An arginine on a loop of the target, a bacterial peptidyl-prolyl cis-trans isomerase, reaches into the side of the starting nanobody, while the nanobody's CDR3 dips into an aromatic pocket nearby. All structures and binding outcomes here come from computer prediction, not measurement.

Target sequence: MKYTVLKEGIGTDIKAGDQASVHYIGWLKDNGNLFDSSRQRGNPFVFPVGAGRVIRGWDIGVDMMKVGGHWIFILPPELAYGQRGAGGDIPPGATLVFDVEVLGIQ

Starting nanobody: QVKLEESGGGLVQAGGSLRLSCAASGSFSGISEVGWFRQAPGKEREFVADIKLPGNIEYYADSVKGRFTIYRDNYKNTVYLQMNSLKPEDTAVYYCNALFNSPVGQYWGQGTQVTVSS

Here is the predicted structure of the unmutated complex.
Amino acid sequence: MKYTVLKEGIGTDIKAGDQASVHYIGWLKDNGNLFDSSRQRGNPFVFPVGAGRVIRGWDIGVDMMKVGGHWIFILPPELAYGQRGAGGDIPPGATLVFDVEVLGIQ
Amino acid sequence: QVKLEESGGGLVQAGGSLRLSCAASGSFSGISEVGWFRQAPGKEREFVADIKLPGNIEYYADSVKGRFTIYRDNYKNTVYLQMNSLKPEDTAVYYCNALFNSPVGQYWGQGTQVTVSS
């Protein structure tokens, strides 16, 4: 996967087992179509890092971040939804882009 | 928290049938789709079948089309995989997976072994 650091953050390093609280926006690389956004919902998304409770690219990527970090991830399909796709908006074989900001650990 | 429990695996002769079940416990609201994956020894986990909720739209890997059917019981929060005309190459641990209304979120079951003998 590829990533760009917009803001490194100065808080605690994220590690496996942490309940990370994030805001994110996700879109398809090929056409820019947005498929999900916690910012549009108005509530942060919380998940246990490294637990398989999110797609593999997130478990790898968020584990590299710090609280206050803000990164862009480009996830090839093998780190996202592969041949399956997801919902009506993510086709099979899609490369995904995520804007992810870590707000804290709960 | 949602937990997924697979059942129905076992040993079966080639040409036989099995039905796998994926039952959800706890709060099931917000599950947007349920899928089945499998992993044979020494191989990567591979997609088998998916059912999208609502609407029950089914999708299958080419290797199982015409032999496997995914469906749900609207009453029981359970998704089934009917496996017919089983072949030795279908031998694997089968996992169910549920996606949430936020598609990045997911749950995996612990897996159930299916063994197809010649």

Numbering is sequential along each chain, with no antibody scheme. That arginine, target Arg84, lies against binder Phe37 and Phe47, forms salt bridges with Glu33 and Asp50, and hydrogen-bonds to Asn97. Each mutant is made from, and compared with, the best design so far, called the template.

## Mutant 1: S102T and P103K

The S102T/P103K variant is predicted to bind about as well as the template. In CDR3, Thr102 gives up serine's hydrogen bond to target Asp36, bonds to Tyr24 through its backbone and rests against Arg41. Lys103 keeps proline's contacts and adds target Phe35 and a salt bridge to Asp89. Gains and losses may cancel, and neither edit is kept.

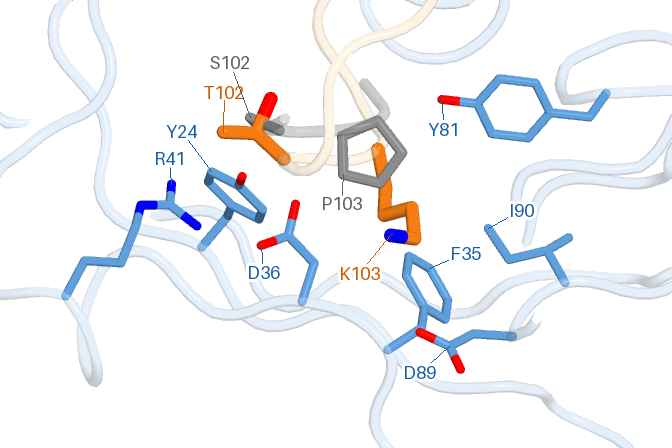
S102T and P103K, with old side chains in gray, new ones in orange and target residues, including Tyr24, Asp36 and Asp89, in blue. Only one of the repeated predictions is pictured each time, with dashes for its possible hydrogen bonds; the text goes by what most predictions agree on, which may be fewer bonds.

## Mutant 2: G35Y and V104L

With G35Y and V104L, predicted affinity decreases, and no reliable pose emerges. In the template, CDR1's Gly35 grazes target Arg84, while Val104 sits among target Tyr24, Phe45, Trp58 and Phe98. Both edits add bulk, so either could crowd its site.

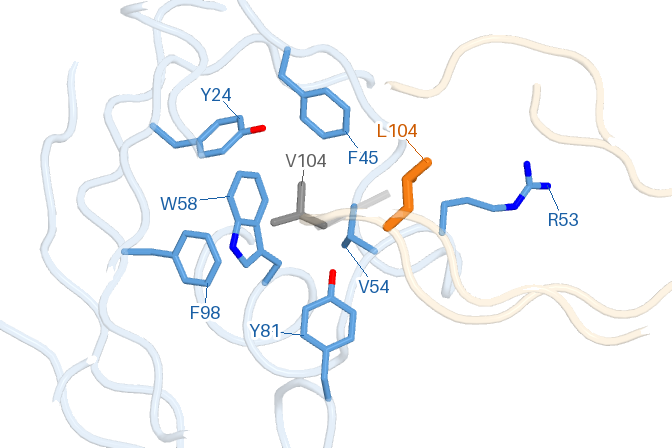
V104L with target Tyr24, Phe45, Trp58 and Phe98.

## Mutant 3: P103K and V104P

P103K with V104P is a predicted improvement and becomes the template. Lys103 hydrogen-bonds through its backbone to target Tyr24 and Asp36, and lies along Phe35, Tyr81, Ala86 and Ile90. Pro104 loses valine's contacts with target Phe98 and Tyr81, but keeps the backbone bond to Ile55 and adds packing against Val54 and Ile55. A compact, rigid ring plausibly suits an enzyme pocket that handles proline, though neither edit is tested alone.

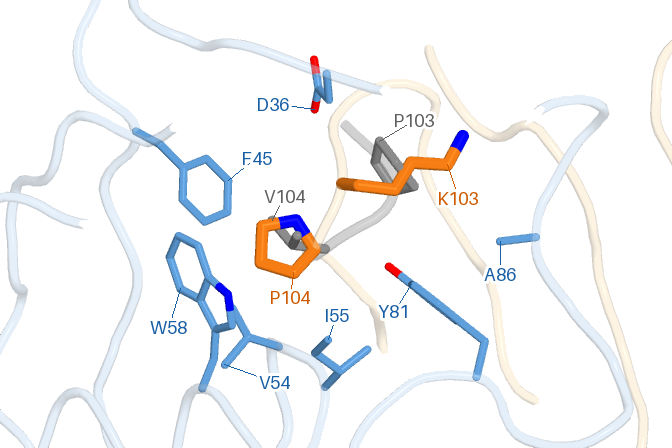
V104P and P103K with target Asp36, Phe45, Ile55, Trp58 and Tyr81.

## Mutant 4: P104K

The P104K variant is predicted to be a far weaker binder, and its placement is uncertain. Proline's ring nestles among target Tyr24, Phe45, Val54, Ile55 and Trp58. Lysine would put a long, charged chain into this greasy pocket, probably at a high cost in lost hydration.

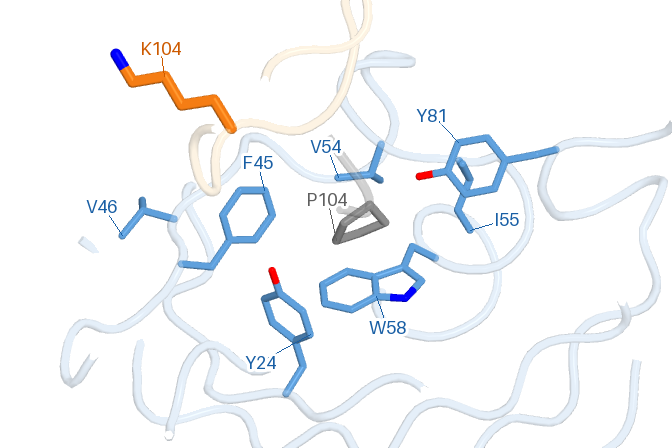
P104K laid onto the template's pose, with target Tyr24, Phe45, Ile55 and Trp58.

## Mutant 5: L99R

With L99R, computed affinity drops sharply, leaving no dependable pose. CDR3's Leu99 packs against target Tyr81, Arg84 and Ala86. Arginine likely spoils this nonpolar fit and brings a positive charge close to that of Arg84.

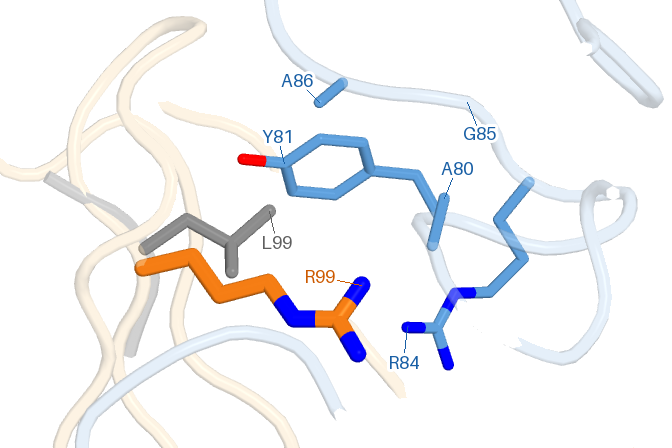
L99R with target Tyr81, Arg84 and Ala86.

## Mutant 6: G105N

G105N is a neutral change in the prediction. Where glycine only skims the pocket's rim, Asn105 leans on target Phe45. Binder Ser102 gains packing, but Lys103 loses its backbone bonds to target Tyr24 and Asp36 and approaches the like-charged Arg41. The loop seems to trade one set of contacts for another, and the template stays.

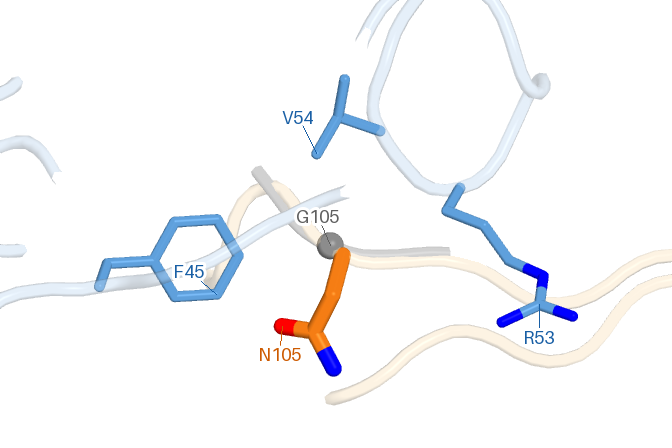
G105N with target Phe45, Arg53 and Val54.

## Mutant 7: V34A and Y107F

The V34A/Y107F variant is modelled as neither stronger nor weaker. CDR1 position 34 hardly reaches target Arg84 with either side chain. In CDR3, Phe107 lies against target Arg53 as tyrosine does, suggesting that the hydroxyl is dispensable.

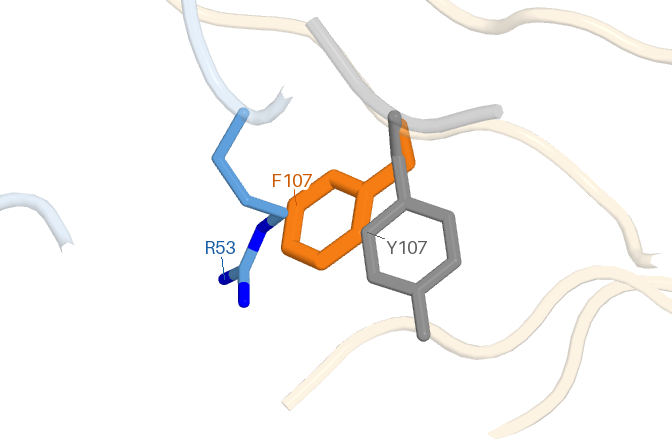
Y107F with target Arg53.

## Mutant 8: G35Y and Q106A

With G35Y and Q106A, predicted affinity falls steeply, and the pose is unresolved. The template's Gln106 pairs backbones with target Arg53 and uses its side chain to bond to the backbone of Val54. Alanine cannot make the latter bond. However, G35Y also appears in the weaker mutant 2, so crowding near target Arg84 could be responsible instead.

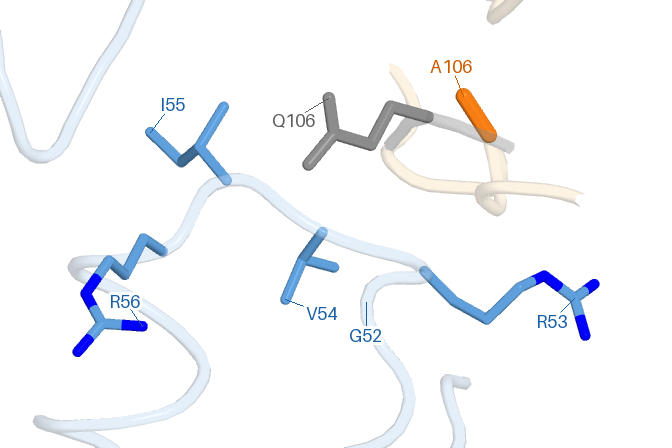
Q106A laid onto the template's pose, with target Arg53, Val54 and Ile55.

## Mutant 9: S102N and K103R

S102N with K103R comes out neutral in the prediction. Asn102, like serine, makes only glancing contact. Arg103 keeps the backbone bond to target Asp36, exchanges the one to Tyr24 for one to Tyr81, and loses lysine's packing. That packing may matter less than the backbone bonds.

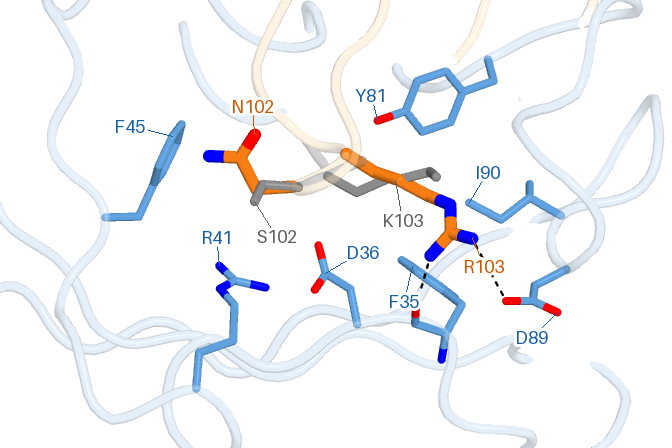
K103R and S102N with target Phe35, Asp36, Arg41 and Tyr81.

## Mutant 10: G105N and Y107W

The G105N/Y107W variant is expected to bind much like the template. Asn105 again meets target Phe45, Trp107 takes tyrosine's place against Arg53, and binder Lys103 slips off target Tyr81. A flat aromatic face at 107 apparently suits the arginine, with no evident benefit from a larger ring.

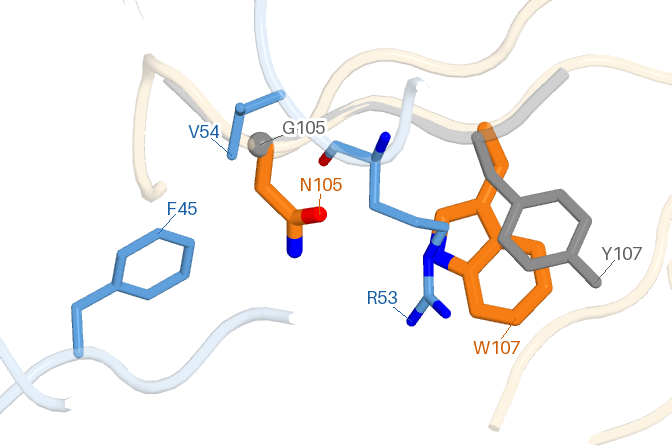
G105N and Y107W with target Phe45, Arg53 and Val54.

## Mutant 11: G35S and N97K

With G35S and N97K, modelled affinity decreases greatly, and no trustworthy pose is found. Asn97, at the base of CDR3, hydrogen-bonds to target Arg84. Lysine would replace that partner with a repelling charge, although serine at binder position 35 might also intrude on the arginine's space.

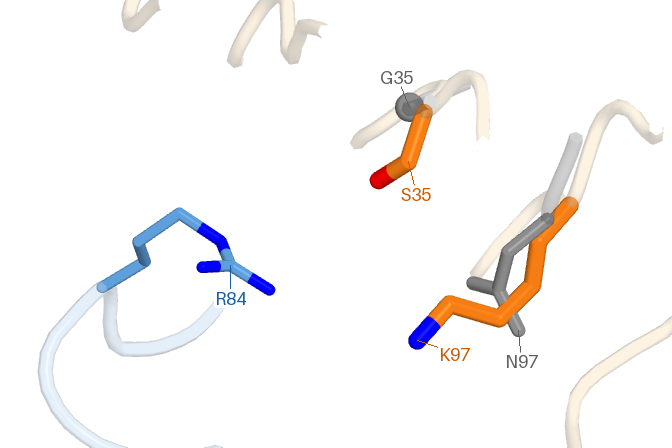
N97K and G35S with target Arg84.

## Mutant 12: N101E

N101E is a computed improvement and joins the template. This CDR3 position scarcely touches target Asp36 before or after, so direct contacts do not explain the gain. An effect on loop shape or overall charge is possible.

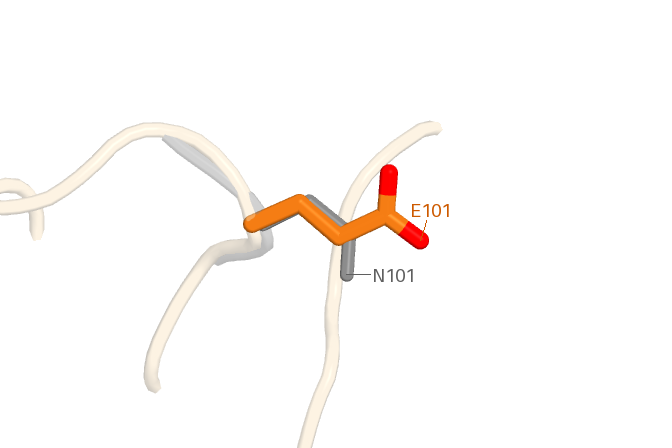
N101E, with no target residue close enough to draw.

## Mutant 13: P54S and F100H

The P54S/F100H variant is predicted to be the stronger binder, and both edits carry forward. Neither position, in CDR2 and CDR3 respectively, holds steady contact with the target before or after. Elsewhere, binder Lys52 now meets target Gly87 and Ser102 meets Phase45's ring, while Glu33 loses its salt bridge to Arg84 and Lys103 leaves Tyr81. The benefit is presumably indirect and cannot be assigned to either edit.

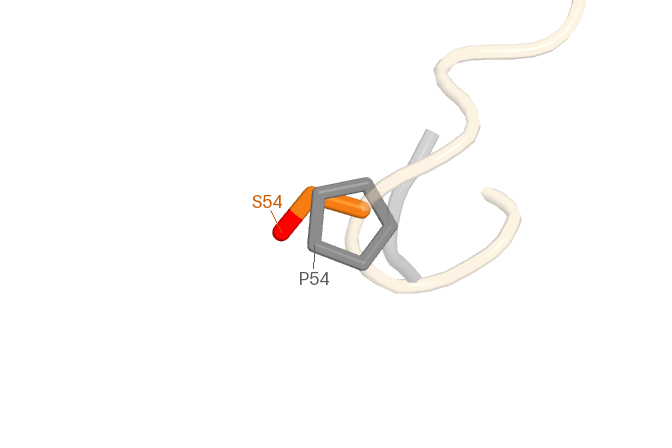
P54S, with no target residue close enough to draw.

## Mutant 14: V34I

With V34I, predicted affinity roughly matches the template. Isoleucine, like valine, only brushes target Arg84, consistent with a position that contributes little directly.

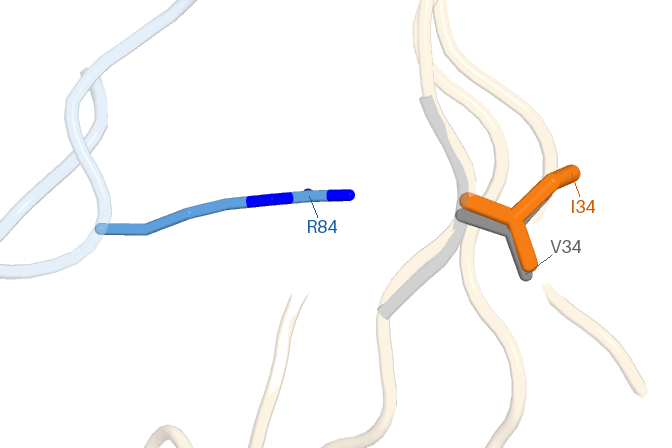
V34I with target Arg84.

## Mutant 15: E33H and G105Q

E33H with G105Q is a large predicted setback. His33 rests on target Ala86 but lacks glutamate's hydrogen bond to the Gly87 backbone. Gln105 lies on target Phe45, and neighbors rearrange: binder Leu99 leaves target Ala86, and Lys103 loses its bond to Tyr24 while gaining packing elsewhere. Since asparagine is tolerated at 105, losing Glu33 is the likelier cause, but the longer glutamine could contribute.

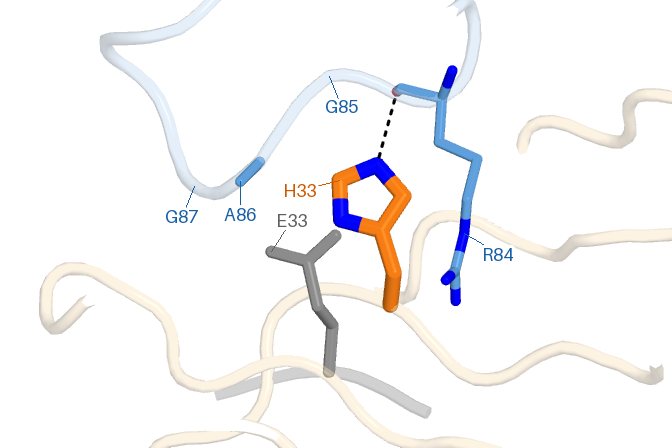
E33H with target Arg84, Ala86 and Gly87.

## Mutant 16: L99I

The L99I variant is predicted to be the weaker binder. Ile99 touches the same target residues as leucine, Tyr81, Arg84 and Ala86, while binder Lys103 trades target Ile90 for Tyr81. These contacts explain little, though branching closer to the backbone may worsen the fit.

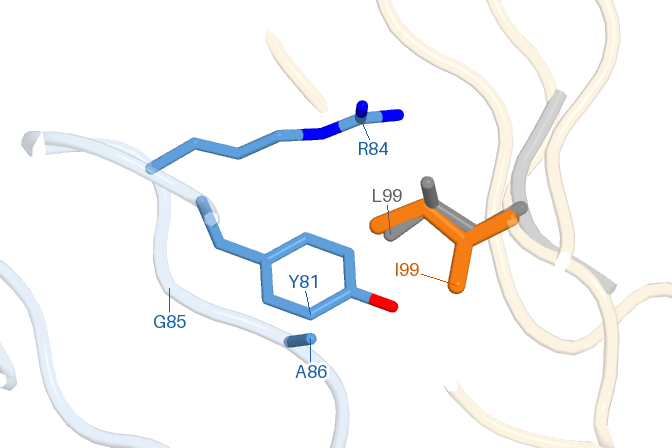
L99I with target Tyr81, Arg84 and Ala86.

## What the target wants

The best design is mutant 13, which carries P54S, F100H, N101E, P103K and V104P. It is predicted to bind far better than the starting nanobody, with a confidently modelled interface.

Final nanobody: QVKLEESGGGLVQAGGSLRLSCAASGSFSGISEVGWFRQAPGKEREFVADIKLSGNIEYYADSVKGRFTIYRDNYKNTVYLQMNSLKPEDTAVYYCNALHESKPGQYWGQGTQVTVSS

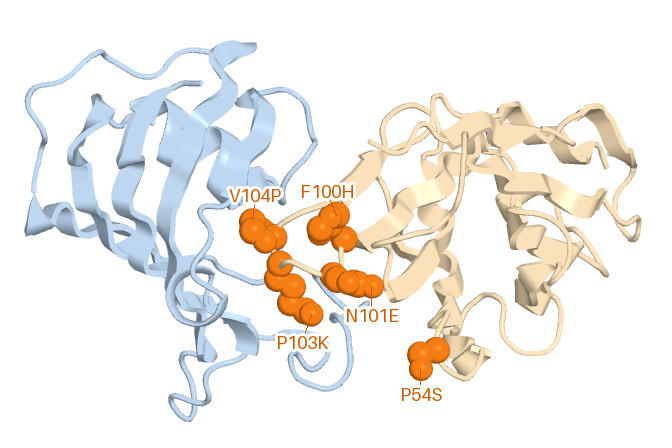
The final complex, with the target in pale blue, the binder in pale orange and side chains that differ from the start as orange spheres.

The predictions favor a compact, nonpolar residue at binder position 104 in the aromatic pocket, with proline in the best design. On either side, the backbone at 103 bonds to target Tyr24 and Asp36, and Gln106 holds target Arg53 and Val54. Lysine or arginine appears acceptable at 103, as does any of the three aromatic rings tried at 107.

Around target Arg84, the favored binder offers aromatic Phe37, Phe47 and Tyr59, acidic Asp50, polar Asn97 and specifically leucine at 99, with Glu33 bonding to the nearby target Gly87. Away from direct contact, Glu101 and the Ser54/His100 pair are preferred.

The clearest things to avoid are positive charges at binder positions 99 and 104. Replacing Gly35, Glu33, Asn97 or Gln106 also looks risky, although that evidence comes only from paired edits.